Client: Which surface of the target does the binder cover?

Consultant: A mostly helical face, plus an adjoining loop, on a UPF0033 domain-containing protein from Gammaproteobacteria. All the structures and outcomes here are computed predictions, and none comes from an experiment.

Client: This is the target sequence: MEILDLRNLHCPMPILKTKQALQKMNEGEEITVVTTDPHSEIDFKAFLGKTSNQLMKFWVKDGEYFFIIKKING

The starting binder is a nanobody, numbered sequentially along its chain: QVQLVESGGGLAKPGGSLRLSCVATGTSIRYALLGWYRQAPGKDRELVAEITSGGTTDYADSVKGRFTISRDDAKNAVYLQMSDLKSEDTAVYYCNILALVYDADDFDVKEYWGQGTRVTVSS

Computed backbone of the complex, before any changes:
């Protein structure tokens, strides 16, 4: 499991960096993304909802937003 | 229509300097992820440098300390200052823009590439 650290980045950088990372991944691989932008939950759910990729888990801890995303080829 | 126009390439001697420019039209770079890539003969295209809208930069190990990426959002431009050039820097350099755009009644992540500008470093 790879961690993509996107803390201290503001909209839309977390989305853009996540798309960049997903493009390099094979189907079935998972990545954990961490952000600090408070819009992240809305932004990631909207972004992932337009793709075949699957949000496996989301949680918030100490102002940090965590996403586990599974690559699904669409 | 989006266009990226690179310039500033050419012939340089080892140890020399060049400054690459990329000017975008038809889209704003203000919130985009901007990058420079290069492709040497017989090799895959590789990332050289990138810069976020907030100004955070990242560089390939082979160019750290020698190259500097910068952006000018008012001029809709991204730059690569290349110093201490080496023969292995010889390549076609491409600017890259990754942006979130609204298209019709939907949003999308769009990726744009320039035509490339050739850099040759030889004695």
């Amino acid at each position: 499991m790879e961690i993509l650290d996107l803390r201290n980045l503001h909209c839309p950088m977390p989305i853009l960096k996540t798309k960049q990372a997903l493009q390099k991944m094979n189907e079935g691989e998972e990545i954990t993304v961490v952000t600090t932008d408070p819009h992240s939950e809305i932004d990631f759910k909207a972004f992932l909802g337009k793709t075949s990729n699957q949000l496996m888990k989301f949680w918030v801890k100490d102002g940090e937003y965590f996403f586990i995303i599974k690559k699904i080829n669409g | 229509q989006v266009q990226l126009v690179e310039s500033g390439g050419g012939l340089a001697k080892p140890g020399g300097s060049l400054r690459l420019s990329c000017v975008a039209t038809g889209t704003s770079i203000r919130y985009a992820l901007l990058g420079w890539y290069r492709q040497a003969p017989g090799k895959d295209r590789e990332l050289v440098a990138e810069i976020t809208s907030g100004g955070t930069t990242d560089y390939a190990d082979s160019v750290k300390g020698r190259f500097t990426i910068s952006r000018d959002d008012a001029k809709n431009a991204v730059y690569l200052q290349m110093s201490d050039l080496k023969s292995e820097d010889t390549a076609v350099y491409y600017c890259n823009i990754l942006a979130l755009v609204y298209d019709a009644d939907d949003f999308d992540v769009k990726e744009y590439w320039g035509q490339g500008t050739r850099v040759t470093v030889s004695s």

Consultant: That design has no reliable predicted placement on the target. It is our first reference, meaning the best design so far, which each round modifies and is compared with.

Client: The first round changes Phe107 to Trp and Val109 to Ile, both in the binder's CDR3 loop. What happens?

Consultant: Predicted binding is stronger, and this becomes the reference. A defined complex appears, with Trp107 against the target's Ile15, Ala46, Phe47 and Lys50, and a backbone hydrogen bond to Lys50. Ile109 meets the target's Ile15, Leu16, Lys19 and Phe47. The larger side chains probably cover this greasy patch better, though this round cannot divide the credit.

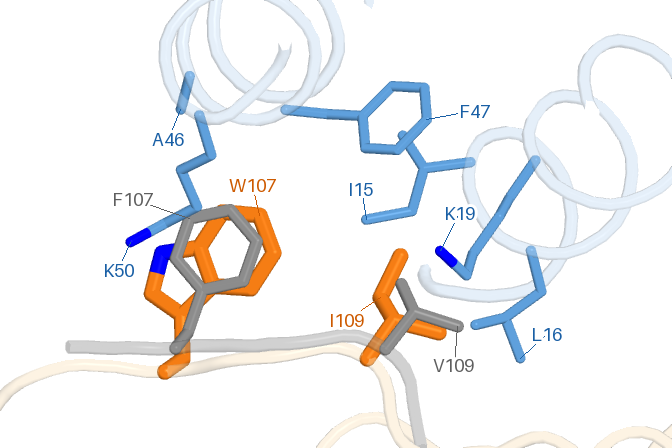
Phe107 to Trp and Val109 to Ile near target Ile15, Leu16, Lys19, Ala46, Phe47 and Lys50, with old side chains gray, new ones orange and target residues blue. Throughout, dashed lines are the polar contacts of just the one model drawn; some don't hold up in repeat predictions, and the text doesn't count them.

Client: What about Leu98 to Gly, also in CDR3?

Consultant: Predicted binding is far weaker. Leu98 rests on the target's Leu16, Lys19 and Gln20, while the glycine variant finds no dependable position. Removing the side chain presumably leaves a gap and loosens the loop.

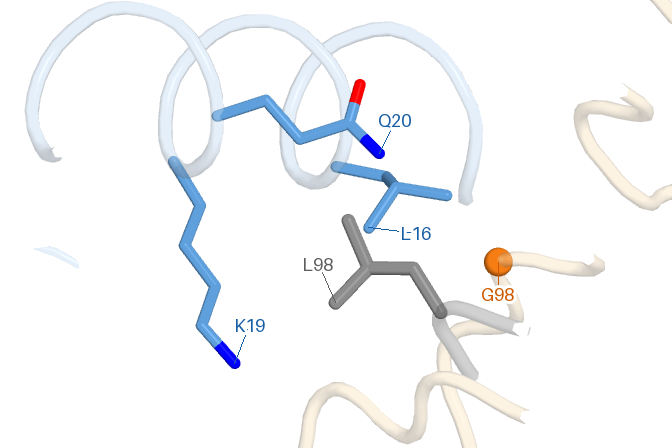
Leu98 to Gly beside target Leu16, Lys19 and Gln20.

Client: And taking Trp107 back to Phe?

Consultant: That makes predicted binding much weaker. The complex becomes uncertain again, so Ile109 is not enough without the tryptophan. Its double ring probably spans the target's Ile15, Ala46, Phe47 and Lys50 in a way the smaller ring cannot.

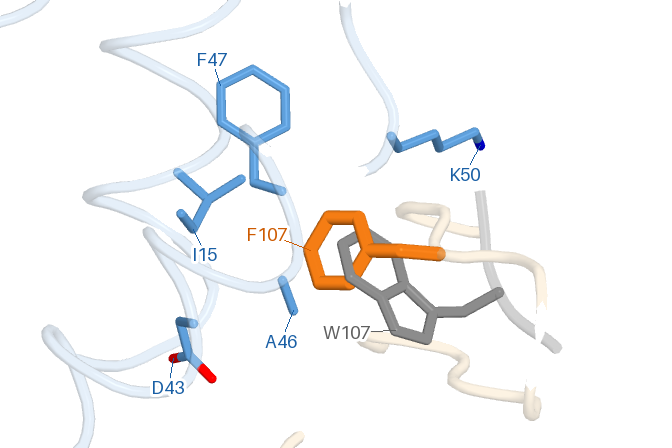
Trp107 to Phe with target Ile15, Asp43, Ala46, Phe47 and Lys50.

Client: How do Leu33 to Tyr in CDR1 and Glu50 to Ile in CDR2 fare?

Consultant: The pair gives far weaker predicted binding, with no settled complex. In the reference, Leu33 lies against the target's Met13, Leu16, Lys17 and Gln20, while Glu50 forms a salt bridge with Lys17 and a hydrogen bond with Gln20. Tyrosine may crowd its site, and isoleucine offers no polar partner. Either could be responsible.

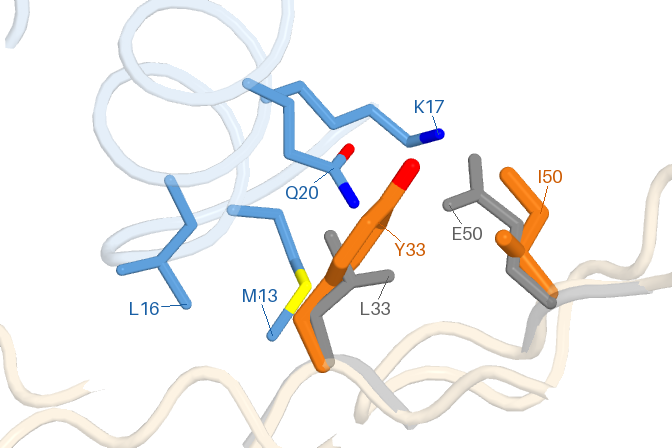
Leu33 to Tyr and Glu50 to Ile, overlaid on the reference pose, near target Met13, Leu16, Lys17 and Gln20.

Client: Suppose we take Leu33 to Gln, with Thr56 to Phe in CDR2?

Consultant: Predicted binding comes out much weaker. No placement is trustworthy. Glutamine brings a polar amide to where leucine meets the target's Met13 and Leu16, a plausible mismatch. Thr56 only grazes the target's Leu9, but a bulky ring there could also interfere.

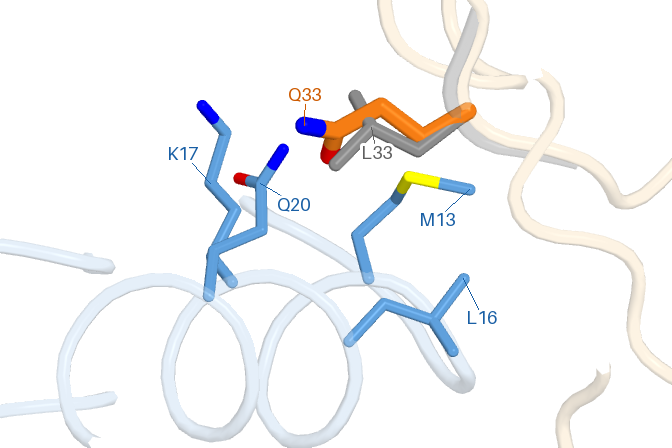
Leu33 to Gln, superimposed on the reference pose, with target Met13, Leu16, Lys17 and Gln20.

Client: What comes of Leu100 to Ile and Ile109 to Leu in CDR3?

Consultant: Far weaker predicted binding. Leu100 brushes the target's Pro12, Ile15 and Leu16, and Ile109 sits against Ile15, Leu16, Lys19 and Phe47, but the variant has no clear docking position. Both swaps preserve size and greasiness while moving a branch, so shape seems to matter at one or both sites.

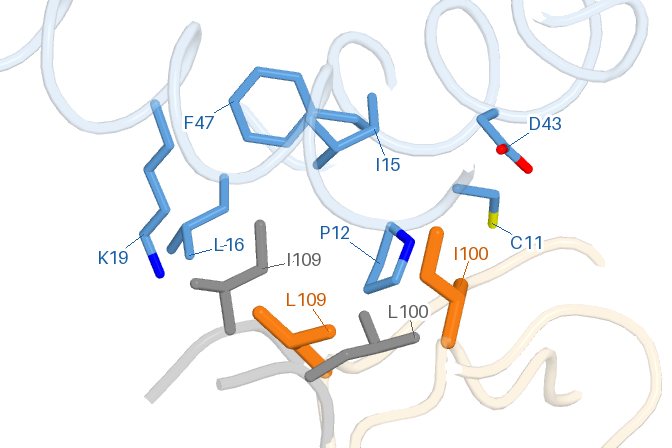
Leu100 to Ile and Ile109 to Leu near target Pro12, Ile15, Leu16, Lys19 and Phe47.

Client: How about Tyr31 to Arg in CDR1 with Thr52 to Arg in CDR2?

Consultant: Predicted binding is much weaker with these. Tyr31 skims the target's Pro12, Met13 and Leu16, and Thr52 leans on Met13. With the arginines, the binder's position is unresolved. Added positive charge may suit neither those nonpolar residues nor the target's nearby Lys17.

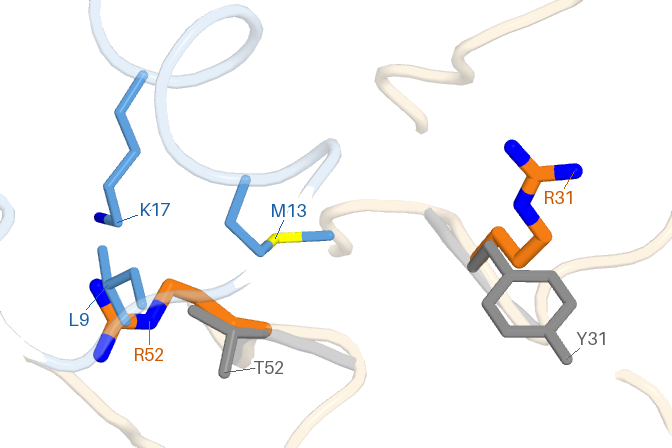
Tyr31 to Arg and Thr52 to Arg, laid over the reference pose, with target Leu9, Met13 and Lys17.

Client: And Leu100 to Asn together with Trp107 to Phe?

Consultant: The prediction is for far weaker binding, without a credible complex. Losing the tryptophan does that on its own. We therefore learn little about placing polar asparagine where leucine lightly meets the target's Pro12, Ile15 and Leu16.

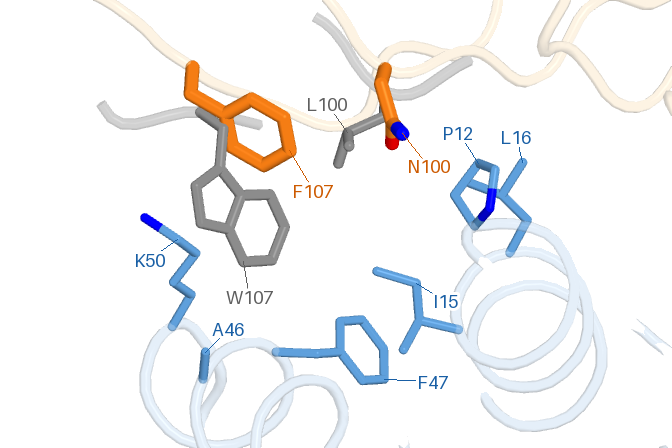
Leu100 to Asn and Trp107 to Phe, placed on the reference pose, near target Pro12, Ile15, Leu16, Ala46, Phe47 and Lys50.

Client: What does Ala32 to Leu in CDR1 do?

Consultant: It leaves predicted binding much weaker. Ala32 makes only glancing contact with the target's Met13, which doesn't explain why the leucine variant has no firm placement. The larger side chain may disturb the loop itself.

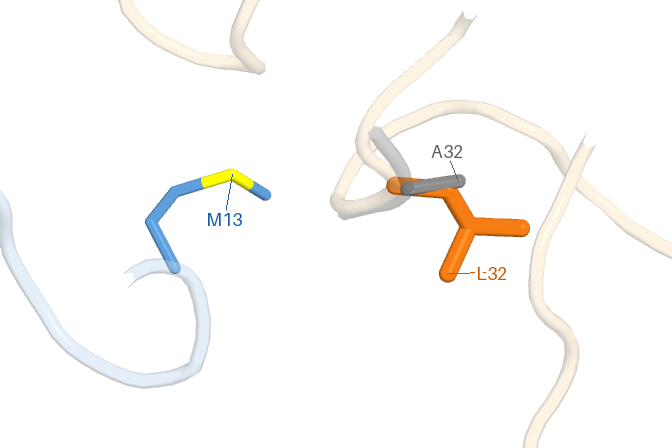
Ala32 to Leu, overlaid on the reference pose, beside target Met13.

Client: How does the design respond to Glu50 to Lys and Leu98 to Ile?

Consultant: Predicted binding turns far weaker, and the complex is ill defined. A lysine in place of the glutamate could repel the target's Lys17. Isoleucine branches closer to the backbone than leucine and may fit poorly against the target's Leu16, Lys19 and Gln20. The effects cannot be separated.

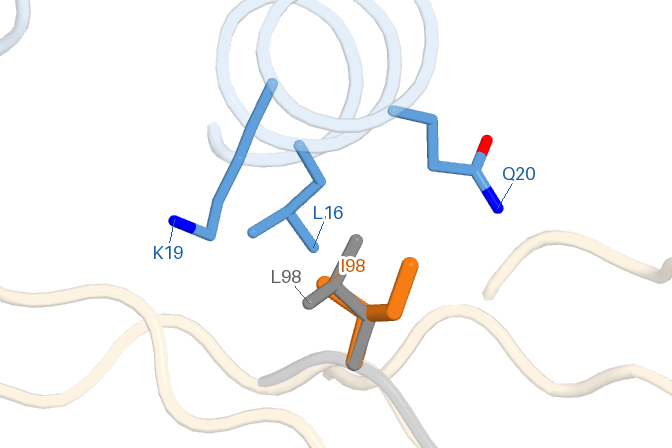
Leu98 to Ile, superimposed on the reference pose, with target Leu16, Lys19 and Gln20.

Client: What about Ile109 to Leu with Glu111 to Leu in CDR3?

Consultant: Here predicted binding is much weaker, with no convincing placement. Glu111 only just reaches the target's Gln23, and leucine cannot hydrogen-bond through its side chain. Both variants with Leu109 fare badly, which suggests the patch around the target's Ile15 and Phe47 prefers isoleucine, but neither isolates that change.

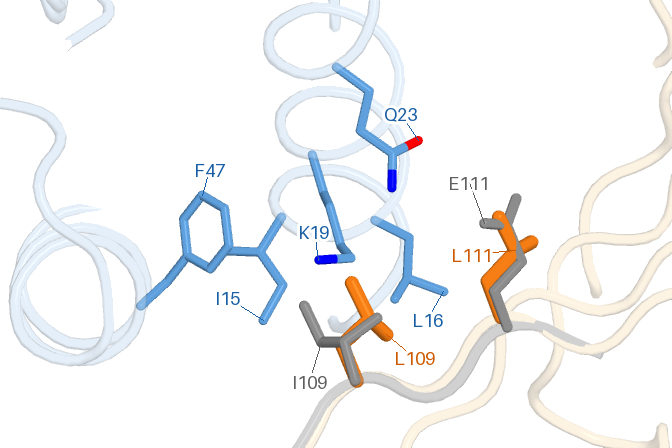
Ile109 to Leu and Glu111 to Leu, laid over the reference pose, near target Ile15, Leu16, Lys19, Gln23 and Phe47.

Client: And Thr52 to Met with Ser53 to Phe in CDR2?

Consultant: Predicted binding is about the same, so the reference stays. Met52 keeps threonine's contact with the target's Met13 and adds Leu9 and Lys17. Phe53 presses on Met13, which serine hardly reaches. However, the binder's Leu33 loses Met13 and its Leu98 loses Gln20, so gains and losses may cancel.

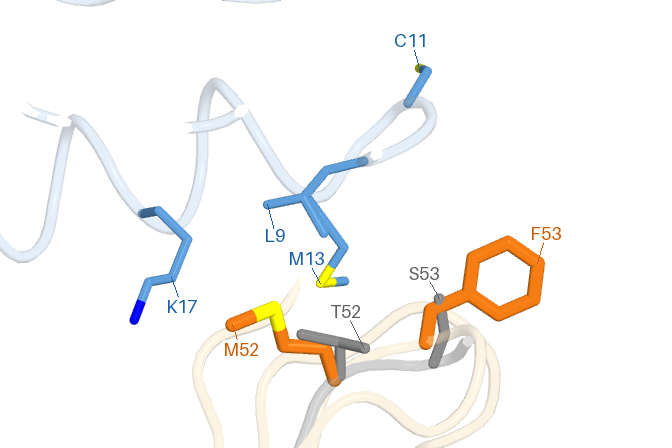
Thr52 to Met and Ser53 to Phe with target Leu9, Cys11, Met13 and Lys17.

Client: What happens with Leu33 to His?

Consultant: Much weaker binding is predicted, and the binder has no assured position. This lone change shows that the site matters. A flat, polar ring probably cannot match leucine's fit among the target's Met13, Leu16, Lys17 and Gln20, consistent with the tyrosine and glutamine variants.

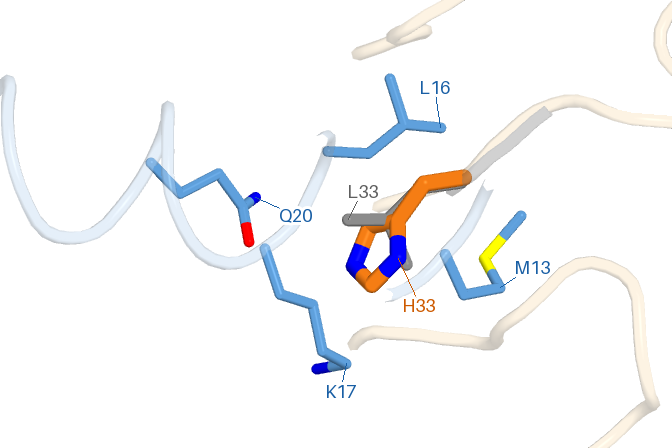
Leu33 to His, placed on the reference pose, among target Met13, Leu16, Lys17 and Gln20.

Client: And Trp107 to Tyr?

Consultant: Predicted binding is weaker, though less drastically than with phenylalanine. Tyr107 retains the target's Ile15 and Lys50, including the backbone hydrogen bond, but loses Ala46 and Phe47. A single ring apparently covers too little of the patch. These contacts don't explain why tyrosine outdoes phenylalanine.

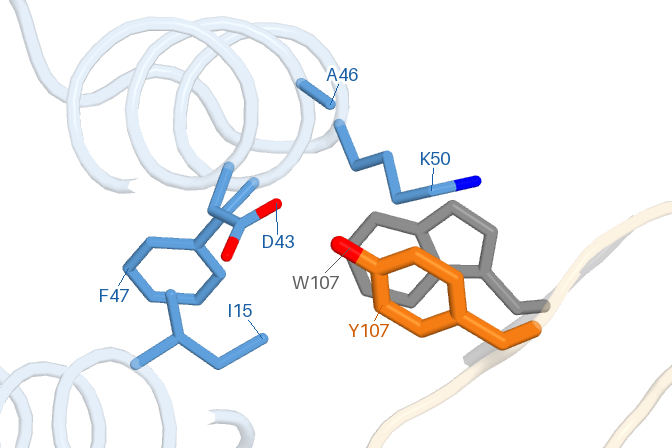
Trp107 to Tyr with target Ile15, Asp43, Ala46, Phe47 and Lys50.

Client: What if Leu98 to Phe accompanies Trp107 to Tyr?

Consultant: Then predicted binding is far weaker. Tyr107 alone still gives a defined complex and this pair does not, so Phe98 appears to add harm. Its rigid ring may sit badly against the target's Leu16, Lys19 and Gln20.

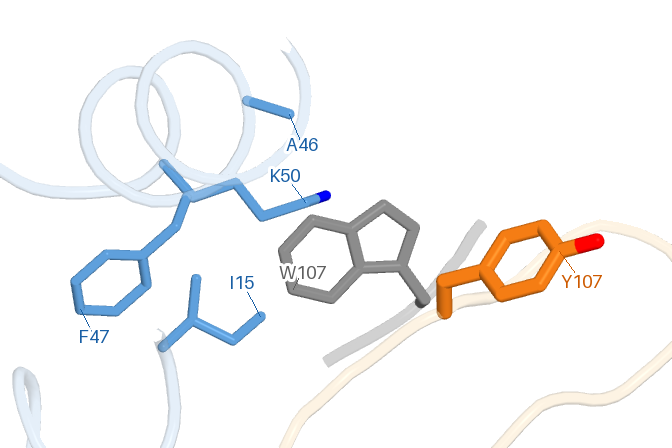
Trp107 to Tyr, overlaid on the reference pose, near target Ile15, Ala46, Phe47 and Lys50.

Client: How do Gly54 to Asp in CDR2 and Leu98 to Met fare?

Consultant: They give stronger predicted binding, and both enter the reference. Gly54 has no consistent contact, whereas Asp54 meets the target's Leu9 and hydrogen-bonds to His10, including its backbone. Flexible, nonpolar Met98 keeps the target's Leu16 and Lys19 but not Gln20. The binder's Glu111 gains a hydrogen bond to Gln23, while its Leu33 loses Gln20. The new polar contacts may help, but neither change can claim the gain alone.

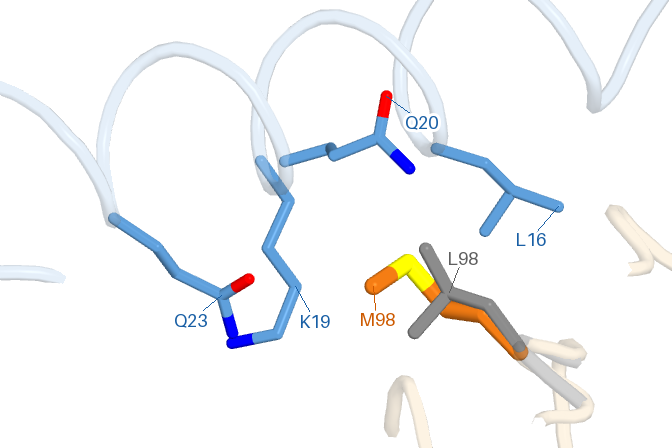
Leu98 to Met with target Leu16, Lys19, Gln20 and Gln23.

Client: What about Glu50 to Ser?

Consultant: Predicted binding is stronger, making this the reference. Glutamate's salt bridge to the target's Lys17 and hydrogen bond to Gln20 give way to a serine hydrogen bond with Lys17. The binder's Asp58 takes over the salt bridge, and its Leu33 and framework Leu47 now meet Gln20, although Asp54 loses its hydrogen bonds to His10. A small polar residue probably lets its neighbors settle closer.

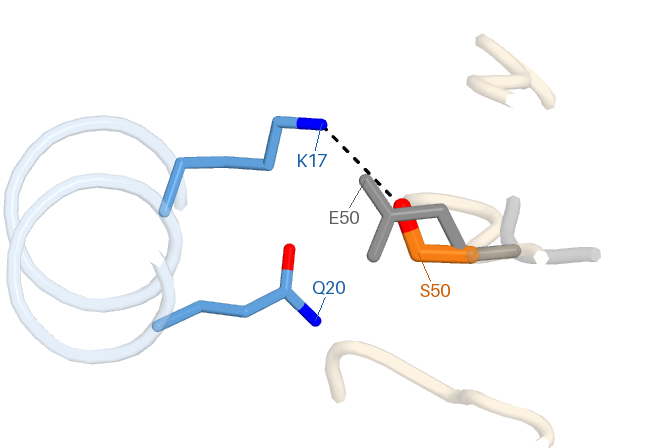
Glu50 to Ser beside target Lys17 and Gln20.

Client: Which design is best overall?

Consultant: That one, with a confidently modelled interface and far stronger predicted binding than the start. It carries Glu50 to Ser, Gly54 to Asp, Leu98 to Met, Phe107 to Trp and Val109 to Ile.

Its sequence is: QVQLVESGGGLAKPGGSLRLSCVATGTSIRYALLGWYRQAPGKDRELVASITSDGTTDYADSVKGRFTISRDDAKNAVYLQMSDLKSEDTAVYYCNIMALVYDADDWDIKEYWGQGTRVTVSS

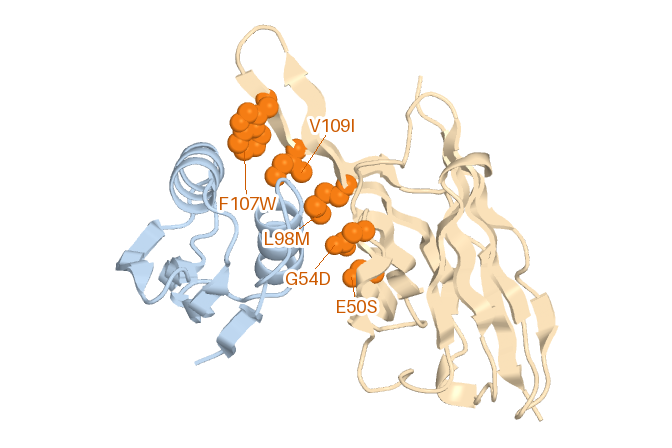
The final complex, with the target pale blue, the binder pale orange and side chains that differ from the start as orange spheres.

Client: So what does this target want from a binder?

Consultant: The predictions favor well-fitted nonpolar side chains over the target's Ile15, Leu16 and Phe47. On the binder, that means tryptophan at 107, isoleucine at 109, leucine at 33, and methionine or leucine at 98. Alongside them, the binder's Leu100 meets the target's Pro12, Thr52 meets Met13, and Leu47 meets Gln20.

They also favor polar partners around that core. The binder's Ser50 and Asp58 engage the target's Lys17, Asp106 forms a salt bridge with Lys50, and Glu111 hydrogen-bonds to Gln23.

They argue against a smaller ring at binder position 107, glycine or phenylalanine at 98, polar or aromatic replacements at 33, and leucine at 32. Positive charges near the target's Lys17 and altered branching at binder positions 100 and 109 also look risky, although that evidence comes only from paired changes.